# Tuning a minibinder against a GrpB-like predicted nucleotidyltransferase

Target sequence: MPVRIVPHDPRWTEAFASEACALRRALGPTASGIHHIGSTAIPGIRAKPIIDILIETPALDELASRTSGMRALGYEAMGAFGIPGRLYYRKETPDGVRTHHVHAFAQGSEHARRHLAFRDYLIAHPEIARTYSDLKVALTQGGTTNADAYIDGKDPFIQRTEREALAWWLASRR

Starting binder sequence: MTIAEAREYMLQIDSDDDNWRVYLGLKAAIEIIRRRGESDDISALSDDELREFGLDPAEFGAAR

The target is a GrpB-like predicted nucleotidyltransferase (UPF0157 family) from Alphaproteobacteria, and the binder has 64 residues. The site includes a target loop at A80 to R86, a helical stretch from A147 to E162, and polar residues such as Y88, R114 and H115. All structures and binding outcomes here come from computational prediction, not measurement.

Each variant is built on, and compared with, the best design so far, called the reference. Substitutions are always in the binder.

## Binder loops and the helices beside them

L55F enlarges a loop leucine that only grazes target G82 and P84. The modelled interface deteriorates, and the starting design stays the reference. The variant cannot be placed reliably on the target, so poor room for the ring is only a guess at the cause.

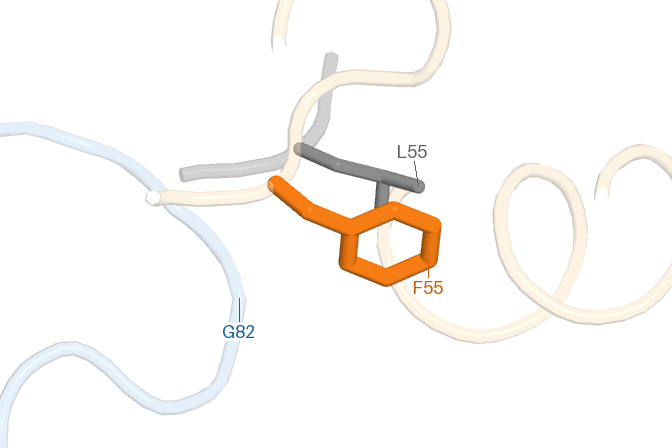
L55F beside target G82, with the old side chain in gray, the new one in orange and the target in blue. In every panel, a dashed line is a polar contact in that particular model; the text counts only contacts that most of the models share.

D14F replaces a loop aspartate that forms salt bridges with target R90 and R98, hydrogen bonds to Y88 and rests against H101. This is predicted to diminish binding sharply and is dropped. No dependable binding mode emerges, plausibly because phenylalanine can neither pair with arginines nor replace the carboxylate's hydrogen bonding.

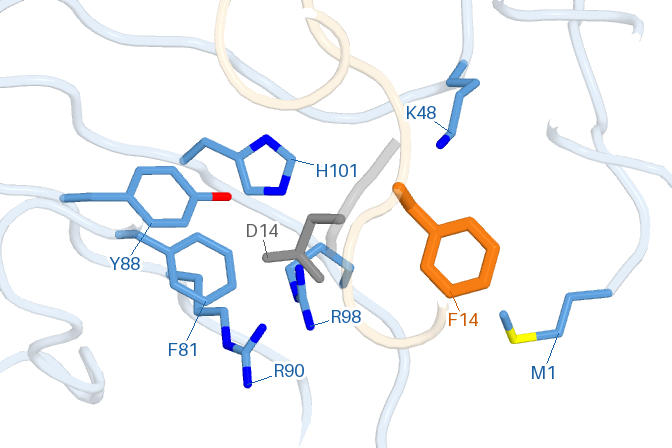
D14F among target residues including Y88, R90, R98 and H101.

L24M+L55F pairs the earlier loop substitution with a change in helix 2, where binder L24 lies against target I151 and D155. The pair is far inferior by the score and is discarded. Its placement is again uncertain. Since L55F is unfavorable alone, this says little about L24M by itself.

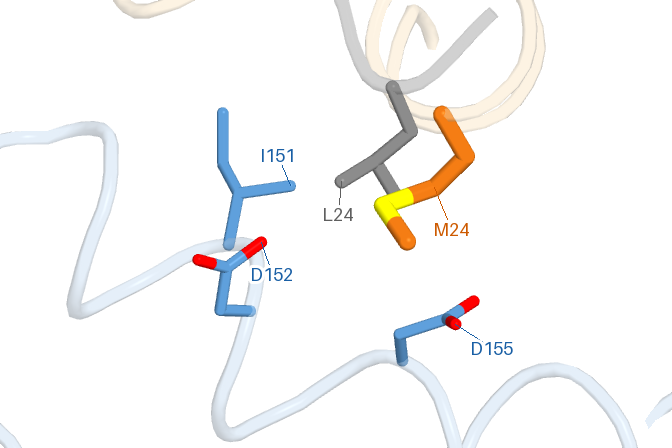
L24M near target I151, D152 and D155.

Y9I alters a helix 1 tyrosine that leans on target F81 and hydrogen bonds to the G82 backbone. It is expected to reduce affinity, so tyrosine stays. There is no trustworthy pose to inspect, but isoleucine lacks the ring and hydroxyl that probably suit this loop.

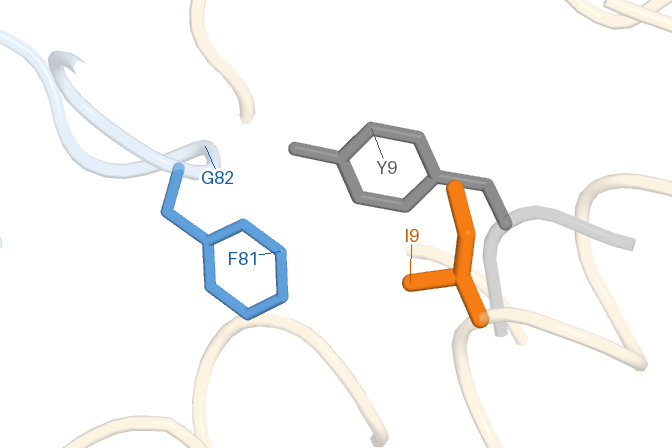
Y9I next to target F81 and G82.

E59Q neutralizes a loop glutamate that also hydrogen bonds to the target G82 backbone. Predicted binding is essentially unchanged, and the substitution is not adopted. Glutamine keeps the bond, suggesting that the charge is dispensable here. Elsewhere, binder D14 loses contact with target H101.

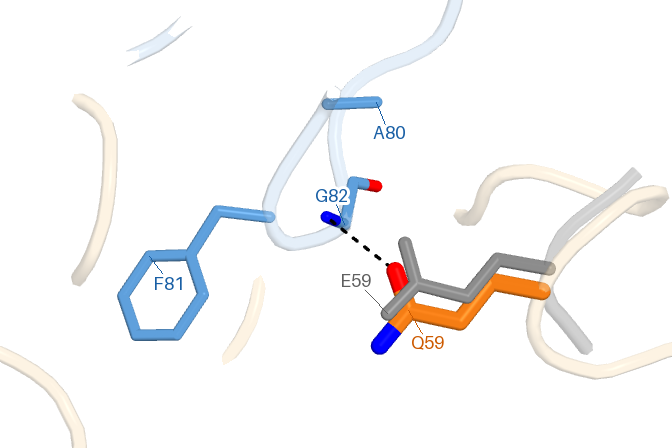
E59Q alongside target A80, F81 and G82.

E8A+P57V changes a helix 1 glutamate and a loop proline, neither in steady contact with the target. The modelled interface improves, and this variant becomes the reference. The new residues make no lasting contact either, so contacts do not explain the gain. An effect on the binder's own conformation is possible, but neither substitution can be credited separately.

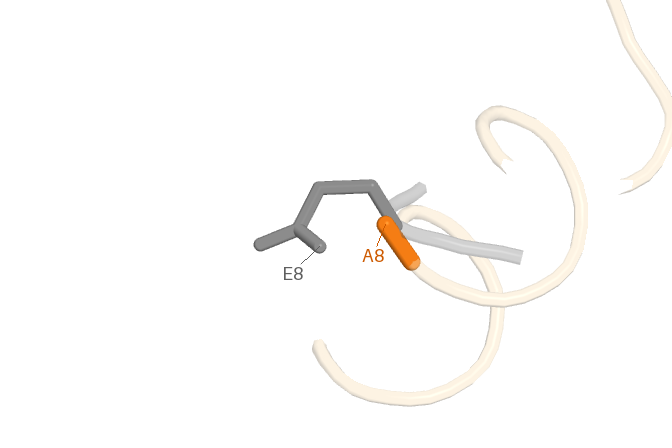
E8A, with no target residue near enough to draw.

## Helix 2 and the loop leading into it

K27R swaps the helix 2 lysine that forms salt bridges with target D148 and D152. The change is predicted to boost binding and is carried forward. Arginine has the same partners, and its broad guanidinium group may span these aspartates, a helical turn apart, more comfortably.

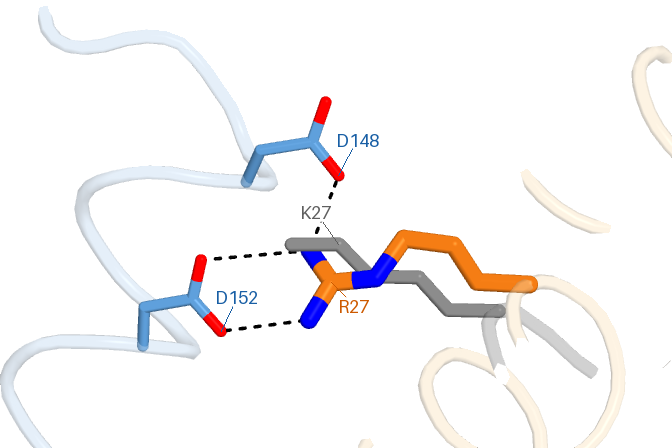
K27R facing target D148 and D152.

Y23A trims a helix 2 tyrosine that covers target A147, D148 and I151 and hydrogen bonds to D148. By the score the variant is inferior, and it is set aside. Alanine has no steady hold on the target, which likely accounts for the loss. The preceding loop also shifts: binder I13 leaves target F81, and binder D14 trades target K48 for R90 and Y88.

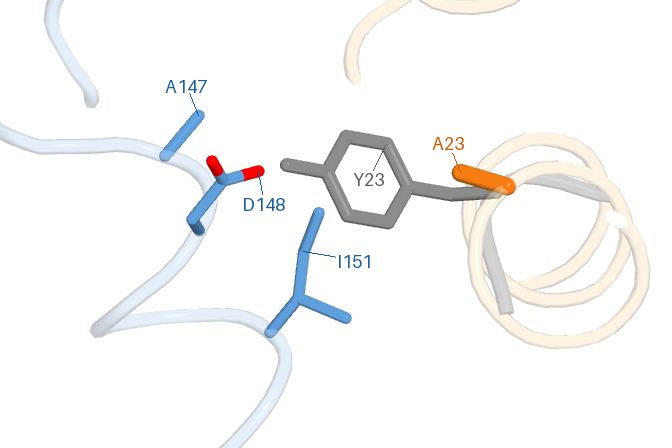
Y23A opposite target A147, D148 and I151.

I13F puts a ring on that loop, where the reference's isoleucine touches target F81. The modelled interface deteriorates badly, so isoleucine remains. The phenylalanine still meets F81, and binder Q12 now does too, leaving the drop unexplained by contacts.

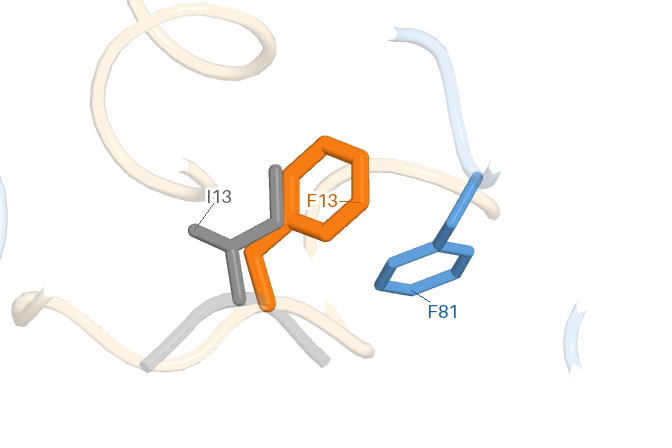
I13F beside target F81.

W20Y exchanges a helix 2 tryptophan that sits against target I151 and I158. This is expected to enhance affinity and joins the reference. Tyrosine retains those contacts, adds packing with target K154 and D155, and hydrogen bonds to D155. A smaller ring with a polar tip seems to suit this mix of hydrophobic and charged side chains. Binder D16 also gains a salt bridge to target K136, while binder D17 moves away from the like-charged target D52 and gives up a hydrogen bond to H101.

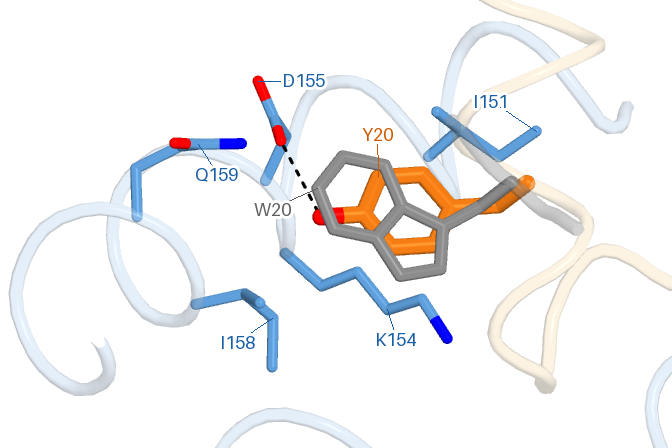
W20Y with target I151, K154, D155, I158 and Q159.

## The target's G82 loop and I151 surface

E59F makes an aromatic residue of the glutamate bonded to the target G82 backbone. It proves far inferior by the score and is not kept. The ring reaches target F81, but the hydrogen bond disappears, as do the binder Y9 bond to G82 and the binder I13 contact with F81. Given that glutamine is tolerated, hydrogen bonding appears to matter more here than charge or bulk.

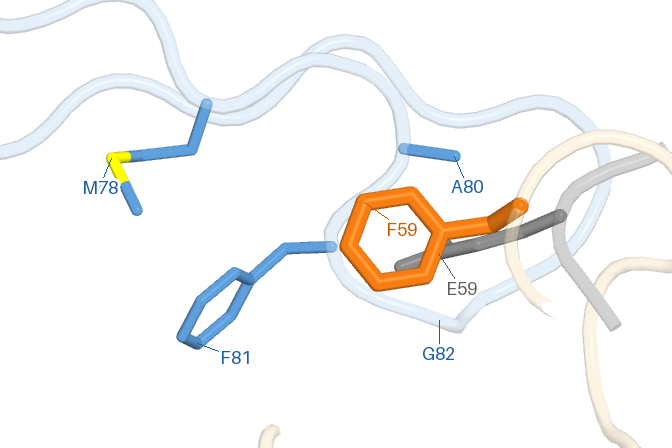
E59F near target M78, A80, F81 and G82.

L24E introduces a charge where leucine rests on target I151 and D155. The substitution is predicted to diminish binding, and leucine is retained. Glutamate touches the same residues but brings its carboxylate close to target D152 and D155, making repulsion the likely cost.

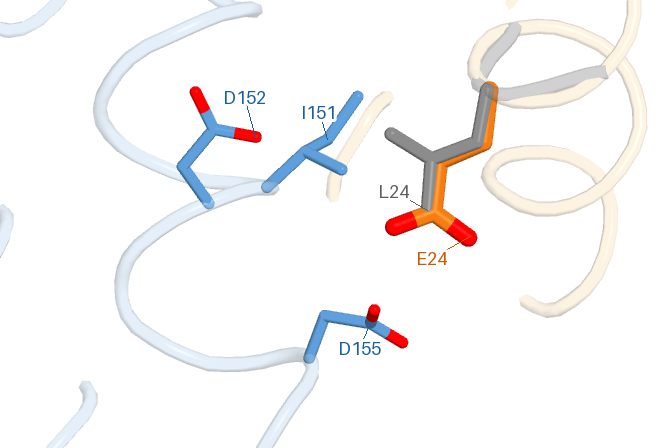
L24E facing target I151, D152 and D155.

D56F replaces a loop aspartate that nestles against target A80, G82 and P84 and shares a main-chain hydrogen bond with G82. It is expected to reduce affinity greatly, so the reference stands. Packing persists, but the bond is lost, perhaps because the ring displaces the binder backbone. Farther away, binder D16 loses target K136 and binder Y20 loses target K154.

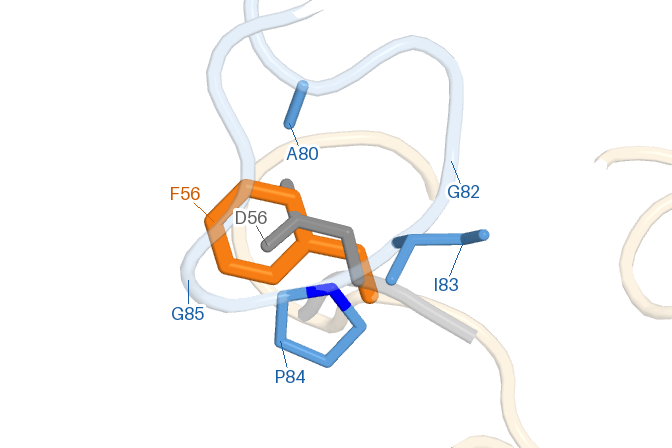
D56F against target A80, G82, I83, P84 and G85.

## Around the start of helix 2

S15P changes a loop serine that contacts target A147 and I151 and hydrogen bonds through its backbone to K154. This variant is superior by the score and takes over as the reference. Proline preserves those interactions and also reaches target Y150, while binder D17 gains a salt bridge to target K48. The ring probably adds nonpolar packing and may steady the loop in its bound shape.

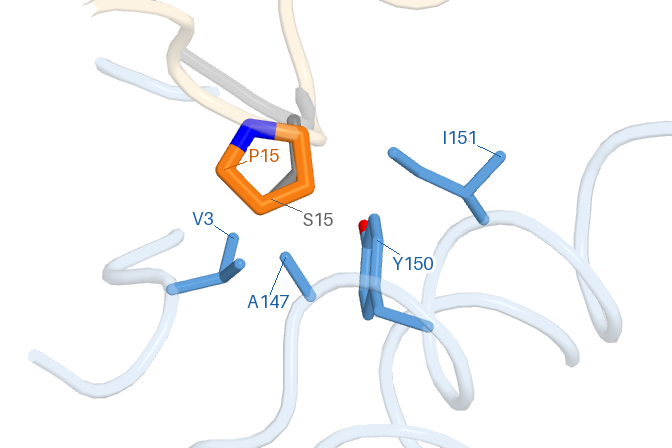
S15P amid target V3, A147, Y150 and I151.

D18W replaces a helix 2 aspartate that forms a salt bridge with target R114, touches H115 and lies near the acidic E162. The modelled interface deteriorates severely, and aspartate stays. Tryptophan lies against target I83, R114 and H115, but the salt bridge is gone and binder R21 no longer rests on R114. New contacts elsewhere, including a salt bridge from binder R21 to target D155, apparently cannot make up for losing a compact acid here.

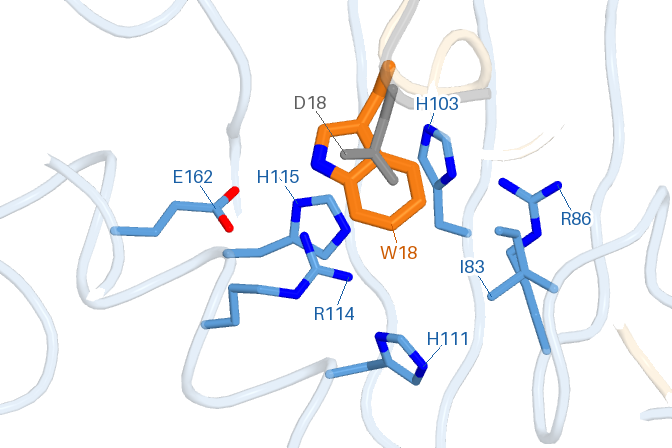
D18W among target residues including I83, R114, H115 and E162.

V22T places a hydroxyl on a helix 2 side chain that contacts target G82 and I83. The result is about level by the score, so valine is kept. Threonine still touches G82 and hydrogen bonds to the target F81 backbone, but loses I83. Together with contact changes elsewhere, these gains and losses may simply cancel.

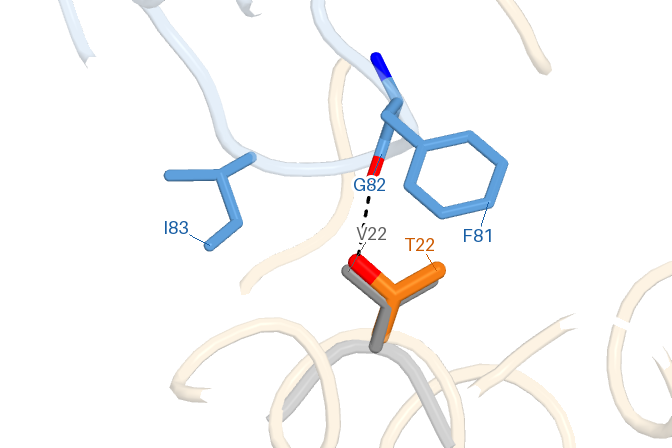
V22T next to target F81, G82 and I83.

## The interface as a whole

The best design is E8A+S15P+W20Y+K27R+P57V. It is far superior to the start by the score, and its interface is predicted with confidence.

Final binder sequence: MTIAEARAYMLQIDPDDDNYRVYLGLRAAIEIIRRRGESDDISALSDDELREFGLDVAEFGAAR

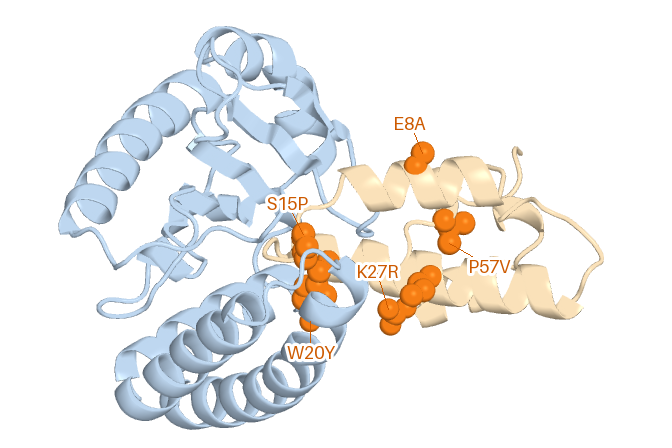
The final complex, with the target in pale blue, the binder in pale orange and side chains that differ from the start as orange spheres.

Along the target's helical surface around I151, the predictions favor binder tyrosines at 20 and 23, which combine packing with hydrogen bonds to target D155 and D148. They also favor an uncharged leucine at binder position 24, arginine at 27 facing target D148 and D152, and proline at binder position 15 against target Y150. Binder aspartates suit the basic patches, with D14 meeting target K48 in the final model and D18 meeting target R114.

At the target's G82 loop, the preference is for hydrogen bonds to the backbone, supplied by binder Y9, the D56 main chain, and glutamate or glutamine at 59. Binder position 22 accepts valine or threonine, and A8 with V57 is favored as a pair without steady target contact.

The predictions argue against an acid at binder position 24, against stripping the rings from 9 or 23, and against the bulky aromatics tried at 13, 14, 18, 55, 56 and 59. On this surface they favor extra packing that leaves the key salt bridges and backbone hydrogen bonds in place.